Side chain changes in a minibinder against DinB

The surface this binder covers on DinB, a damage-inducible protein from Terribacillus, is mostly helical. One long target helix presents histidines, a phenylalanine and aliphatic side chains, followed by an arginine and a glutamine, while a helix near the N-terminus adds tyrosines. The 82-residue minibinder lays two helices across this surface.

Target sequence: MNRSSELPQYYLSSLQYSWHVRYSWLEWCKSIPVTELNKSRTGGQGSILETLLHIIDVENSWINAIRGKNDVPLTIQDYNTLASVEEISTQTMEMADTFIREELPHLQIDKEINVSWDDSKYSVDSILHHIIFHSVHHMGQLSIWARQMNRAPVAISYLSSEVELKGE

Starting binder: SIPLTEEILNAHIALLKLFMKVEQQVEEKADQIVEEYGGGEANAKEDELFSIWNKLMEAAMRIMAGDKAAIQEFMDLIKEFN

Backbone model:
């Protein structure tokens, strides 16, 4: 595998999976009463809407940390409707997509990044994987809550053969 | 140094692929819990399932940060999950 030409596509494909599932959850939310979207729940980041915003906020913060940009927290006080969360989801995805396609190929994936909210240093590779792990983790919480509401969760039928565990 | 970097990167990629496969298994177990149990008992069991899932994510992130002890913890959690 040619690492320099294949790595950006690997990270992009992985993020595209997470964006697909996130948009499926945003569509799922359109049939949910506003009171249920805002209801405080156990196990996640408060409510369904707050959890979705948190996924987006973490993606935004970590990509911008790699880019050397100031962190601008995405808070429920500023993004308190499904429409506003959809809007910032799209803006964040477009920023991340552009970063992966245009900036990442010129970075060393082992470059260490200092962040203002943590004393630790993180490689570019670790940051990108963290975004993906974090997203998948919290979407799992949305799945649990959907079942607790007696609703079908978003199907994860997007799982491709590249996600499948190899026995090598 | 480049071979060591590639080896670490390959391990990170494999870890993500394994984590996503476990995600599918979490969804399958949650379906079984809802089918087998009702109401509050199903809710409690689903919350415990998510607790294990959260520990797997935390262990995976420590592996990514180079904490070798987290490898055994991750594998133990996979075994507990199954």
């Amino acid at each position: 595998m040619n690492r320099s030409s294949e790595l950006p596509q690997y990270y992009l494909s992985s993020l595209q999976y997470s964006w697909h599932v996130r948009y499926s959850w945003l569509e799922w939310c359109k049939s949910i009463p506003v009171t249920e979207l805002n209801k405080s729940r156990t196990g996640g980041q408060g409510s369904i809407l707050e959890t979705l915003l948190h996924i987006i906020d973490v993606e935004n913060s970590w990509i911008n940390a790699i880019r050397g940009k100031n962190d601008v927290p995405l808070t429920i006080q500023d993004y308190n409707t499904l429409a506003s969360v959809e809007e910032i989801s799209t803006q964040t995805m477009e920023m991340a997509d552009t970063f992966i396609r245009e900036e990442l190929p010129h970075l060393q994936i082992d470059k260490e990044i200092n962040v203002s909210w943590d004393d630790s240093k993180y490689s570019v590779d670790s940051i990108l994987h963290h975004i993906i792990f974090h997203s998948v983790h919290h979407m799992g919480q949305l799945s649990i809550w959907a079942r607790q509401m007696n609703r079908a969760p978003v199907a994860i039928s997007y799982l491709s053969s590249e996600v499948e565990l190899k026995g090598e | 140094s480049i071979p060591l970097t590639e080896e670490i990167l390959n391990a990170h990629i494999a870890l993500l692929k394994l984590f996503m496969k476990v995600e599918q298994q979490v969804e399958e177990k949650a379906d079984q819990i809802v089918e087998e149990y009702g109401g509050g008992e199903a809710n409690a069991k689903e919350d415990e399932l998510f607790s294990i899932w959260n520990k797997l994510m935390e262990a995976a992130m420590r592996i990514m940060a180079g904490d070798k002890a987290a490898i055994q913890e991750f594998m133990d959690l996979i075994k507990e999950f199954n």

None of these binders has been made or assayed, so every structure and binding effect is a prediction. Each candidate is compared with the parent sequence, meaning the best design so far, and only changes that improve on it are kept.

The first candidate is M61V, in the binder's second helix, where methionine rests against target H130 and F133. Computed binding stays about level. Valine only grazes H130, and binder M64 loses a backbone hydrogen bond to target S126, suggesting that these interactions are dispensable.

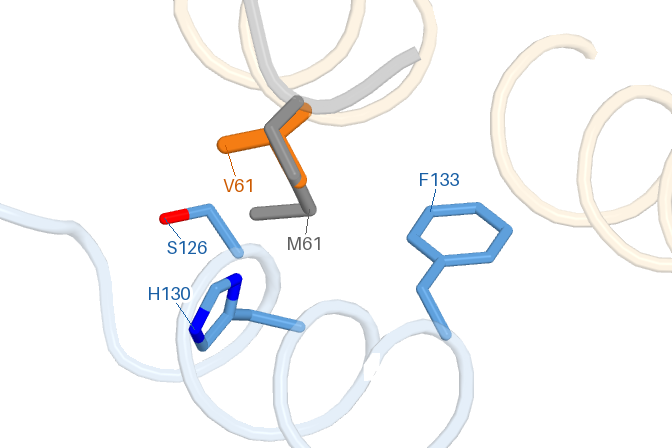
M61V beside target S126, H130 and F133, with the old side chain in gray, the new one in orange and target residues in blue. Each close-up shows one of several predicted models, with close polar atoms joined by dashes; the description keeps to bonds found in a majority of the models.

H12K replaces a first-helix histidine that hydrogen bonds to target D125. The result is a poorer predicted binder. Lysine forms a salt bridge with the same aspartate, but pinning down a long, flexible, well-solvated side chain may cost more than the charge pair returns.

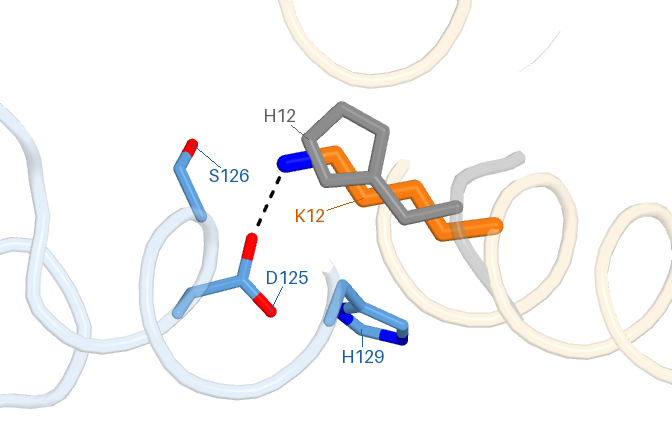
H12K with target D125, S126 and H129.

Next door, I13F puts an aromatic ring in place of an isoleucine that packs against target Y10. The modelled interface deteriorates. Phenylalanine touches target L7 and H129 as well as Y10, while binder M64 loses its bond to target S126. The rigid ring may crowd this site, so extra contact need not mean better fit.

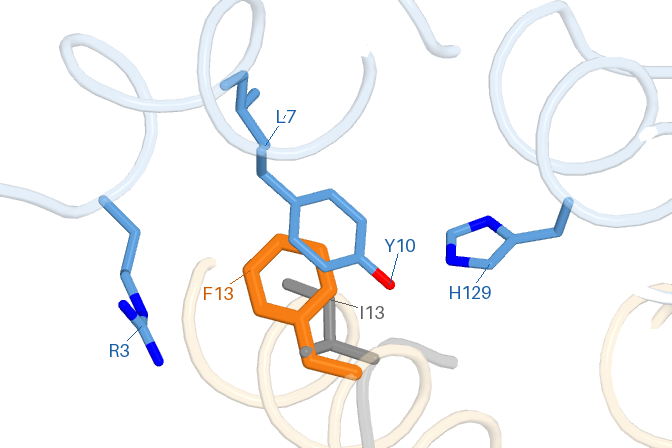
I13F among target R3, L7, Y10 and H129.

L15K swaps a leucine lying against target F133 for lysine. Computed binding goes down sharply, and the binder can no longer be placed reliably on the target. A likely cause is the cost of bringing a charge into a hydrophobic contact.

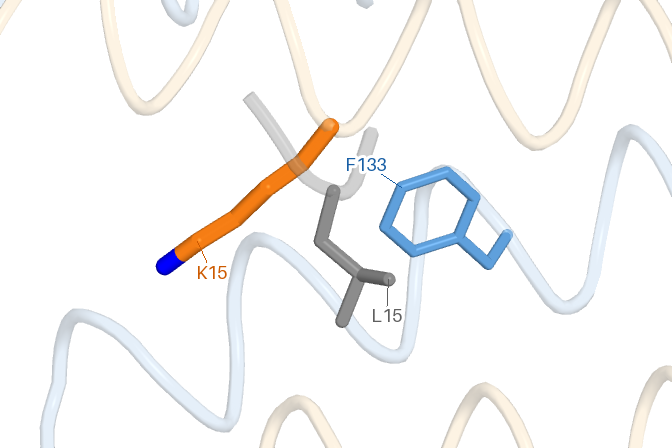
L15K and target F133.

In the second helix, D47W replaces an aspartate that hydrogen bonds to target Q148. By the model, this candidate is about as likely to bind as the parent sequence. Tryptophan lies against target loop residues T42 and G43 instead, perhaps trading the polar bond for packing of similar worth.

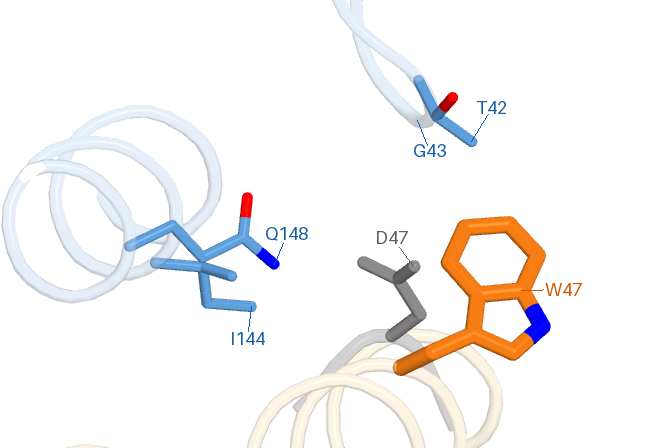
D47W with target T42, G43, I144 and Q148.

N43D puts a negative charge where the binder's asparagine leans on target Q148. Predicted binding is essentially unchanged. Aspartate hardly reaches Q148, and the bond from binder M64 to target S126 disappears, so neither contact seems to matter much here.

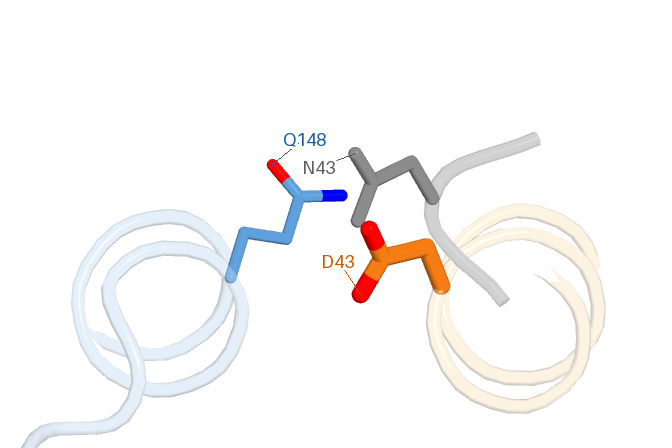
N43D next to target Q148.

A30E/A60Y enlarges two binder alanines, the first touching target R147 and the second target F133. This is a far poorer predicted binder, with no dependable bound arrangement. Either site may lack room for a large side chain, but the pair does not show which change is responsible.

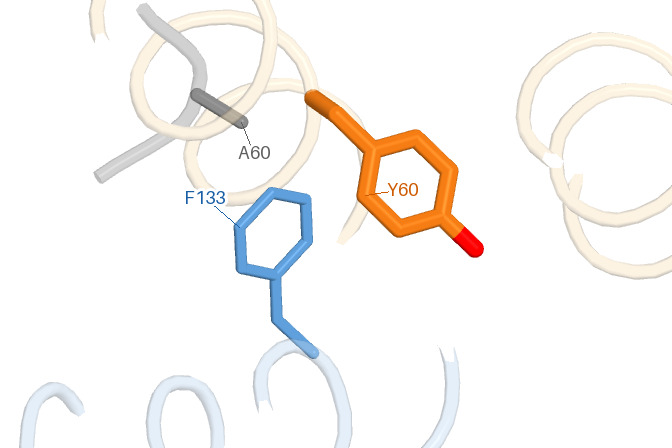
A60Y beside target F133.

I13M/W53N alters the isoleucine on target Y10 and a second-helix tryptophan covering target V136 and H137. The modelled interface improves, and both changes enter the parent sequence. Methionine keeps the Y10 contact, asparagine hydrogen bonds to H137, and binder M20 now reaches V136, although binder E23 leaves target I156. Flexible methionine may fit where phenylalanine did not, or the histidine may prefer a polar partner; neither change can be credited alone.

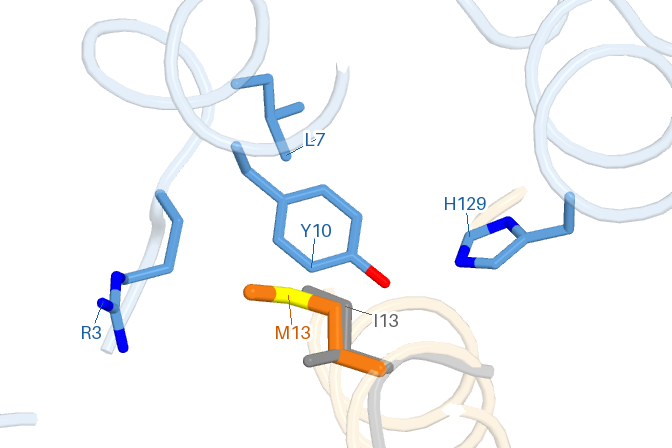
I13M among target R3, L7, Y10 and H129.

K17P replaces a first-helix lysine that has no consistent contact with the target. By the model, the candidate is much less likely to bind. Proline touches target Y158, but binder L16 loses target H129 and binder D47 loses its bond to target Q148. Lacking a backbone amide hydrogen, proline probably distorts the helix that positions these interface residues or their neighbours.

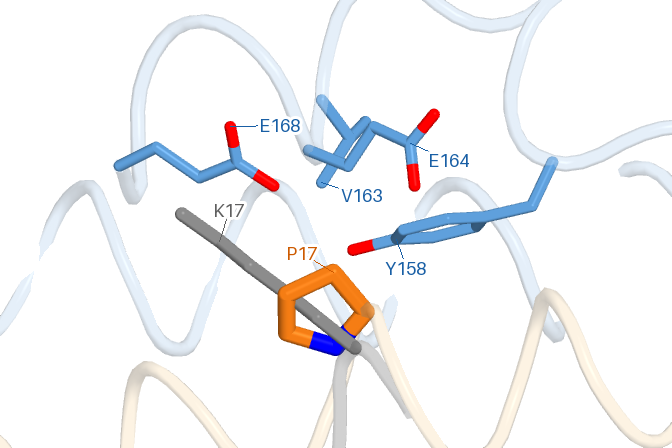
K17P with target Y158, V163, E164 and E168.

N54D changes an asparagine that both packs against and hydrogen bonds to target H137. Computed binding holds steady. Aspartate preserves both interactions, plausibly because it has nearly the same shape and can also accept a hydrogen bond.

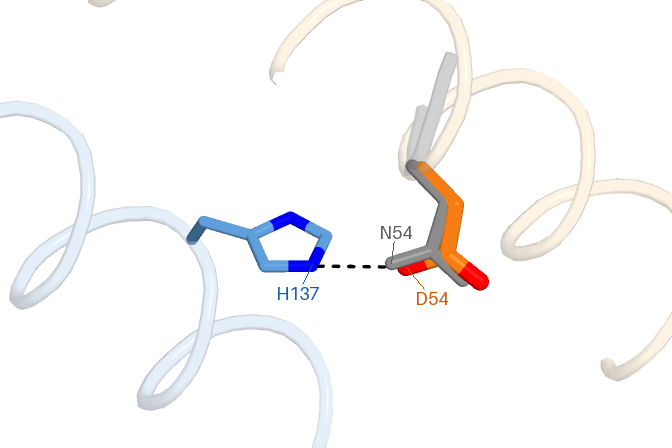
N54D and target H137.

E6D shortens a binder glutamate that touches target M1. The modelled interface is neither better nor worse. Aspartate finds no lasting partner, which suggests that this contact with the tip of the target chain contributes little.

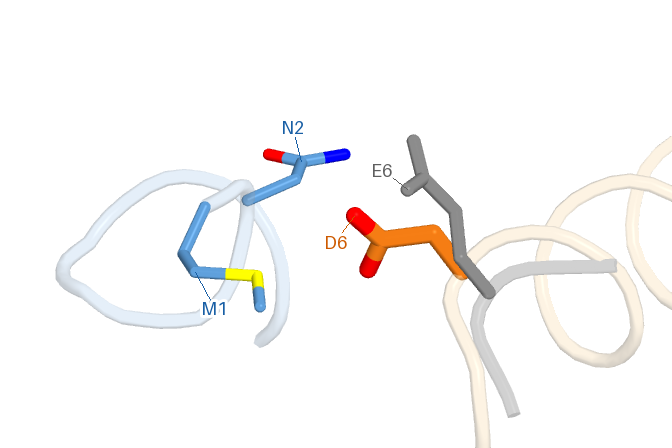
E6D near target M1 and N2.

N43D returns, now on the parent sequence carrying I13M/W53N, where the asparagine still rests on target Q148. Again, computed binding hardly moves. This time aspartate keeps that contact, while binder E46 gains target R147 and binder M64 loses target S126. Amide and acid seem interchangeable in both backgrounds.

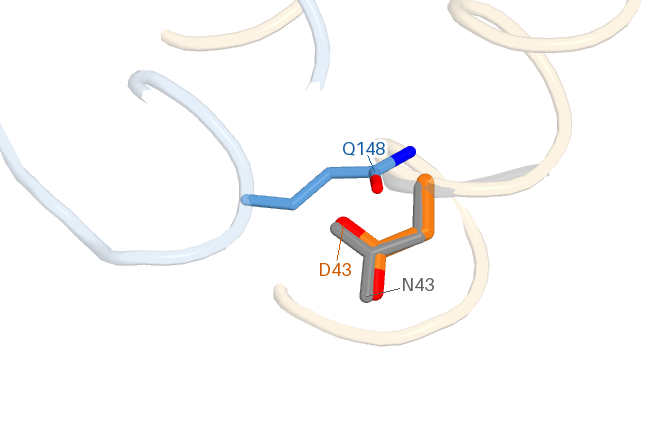
N43D shown with target Q148.

L4V trims a leucine in the binder's opening loop that nestles against target I109, D110 and D125. Computed binding goes down. Valine holds none of these contacts, probably because it is too short, and a new contact between binder T5 and target D110 does not appear to compensate.

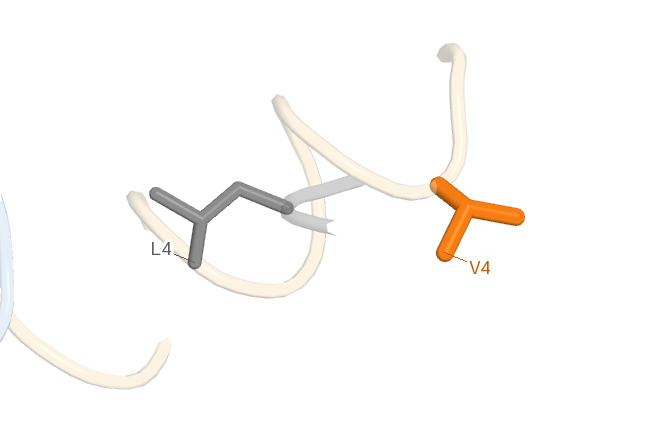
L4V, with the old binder laid onto the new pose.

M20R/Q24D changes a methionine that sits against target Y17, V136 and Y158, and a glutamine that skims target I156 through L159. The modelled interface deteriorates severely, leaving no trustworthy placement of the binder. Arginine in the methionine's largely hydrophobic site is a plausible cause, though the aspartate may contribute.

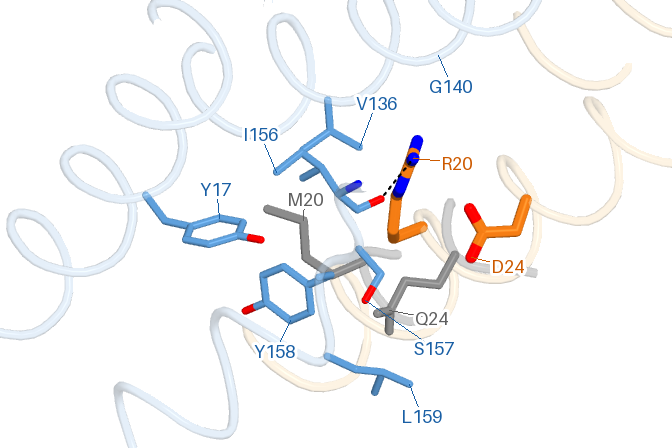
M20R/Q24D with target Y17, V136, G140 and I156 through L159.

E46L replaces a second-helix glutamate lying on target I144. The candidate is a better predicted binder and becomes the parent sequence. Leucine contacts target I144, R147 and Q148, binder N43 gains a backbone hydrogen bond to Q148, and binder F50 shifts from target H137 and G140 toward target G43. A nonpolar side chain probably suits the isoleucine and its neighbours' carbon stems better than a carboxylate does.

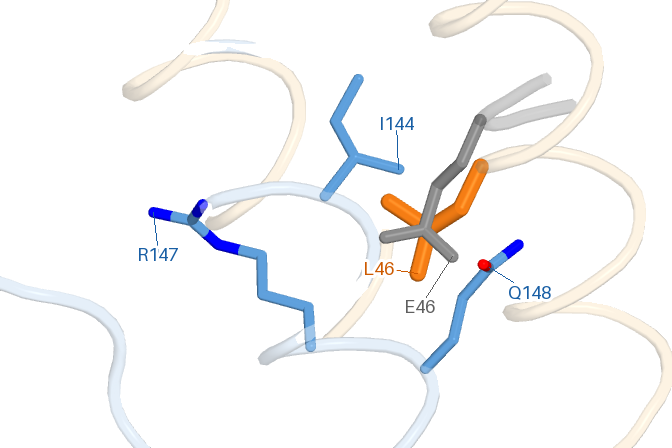
E46L with target I144, R147 and Q148.

A30D introduces an acid at the binder alanine that touches target R147. Computed binding goes down steeply. Aspartate presses against target I144 and R147 without forming a salt bridge, and binder E27 and F50 both lose contacts. The site may be too tight for a carboxylate, which would also fit the result for A30E/A60Y.

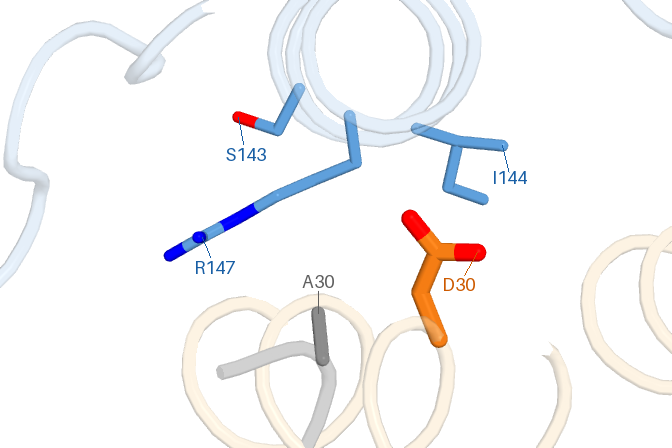
A30D with target S143, I144 and R147.

N43V replaces the asparagine that now has both packing and a backbone hydrogen bond with target Q148. By the model, binding becomes less likely. Valine retains both interactions, so the contacts do not explain the decline. Since aspartate was tolerated in earlier backgrounds, the position may prefer a polar side chain.

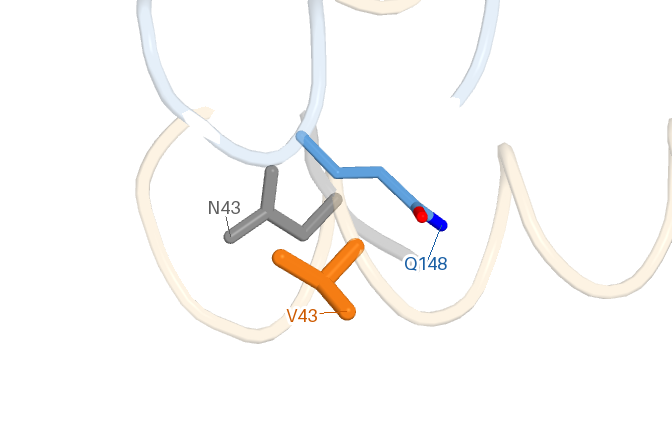
N43V beside target Q148.

M57Y puts tyrosine in place of a second-helix methionine that spans target F133, H134 and H137. The modelled interface improves, and the change is kept. Tyrosine meets the same residues, and its flat ring may fit their rings more closely. Elsewhere, binder M20 regains target V136 and binder M64 gains target H130, while binder E27 loses hydrogen bonds to target S143 and R147.

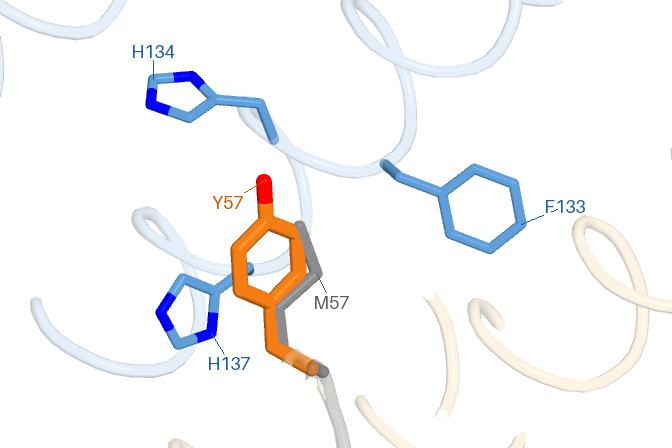
M57Y with target F133, H134 and H137.

The best design in the series carries I13M/E46L/W53N/M57Y. It is a far better predicted binder than the start, and its interface is modelled with confidence.

Final binder: SIPLTEEILNAHMALLKLFMKVEQQVEEKADQIVEEYGGGEANAKLDELFSINNKLYEAAMRIMAGDKAAIQEFMDLIKEFN

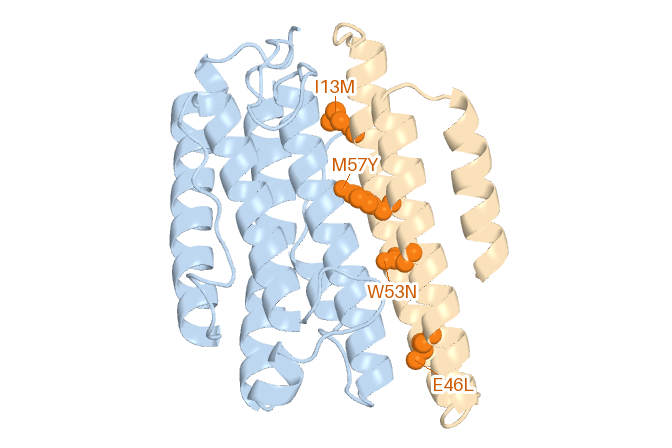
The whole final complex, with the target in pale blue, the binder in pale orange and side chains that differ from the start as orange spheres.

Against this target, the predictions favor a hydrophobic centre. Binder L15, L16, F19, Y57, A60, M61 and M64 surround target F133, with tyrosine preferred over methionine at position 57 and some freedom at 61. Nonpolar packing continues outward: binder L4 reaches target I109, binder M13 and M20 meet target Y10 and Y17, and binder L46 and F50 cover target I144. Leucine is favored over valine at position 4 and over glutamate at 46.

Around that centre, the modelled interface uses polar partners: binder H12 for target D125, acidic binder E27 and D31 for target R147, and a small polar residue at binder position 43 for target Q148. Binder positions 6, 47 and 54 tolerate the substitutions tried. The predictions argue against lysine at 12 or 15, phenylalanine at 13, an acid in place of the small alanine at 30, and proline in the middle of the first helix. Arginine at 20, aspartate at 24 and tyrosine at 60 also warrant caution, though each appears only as half of a pair.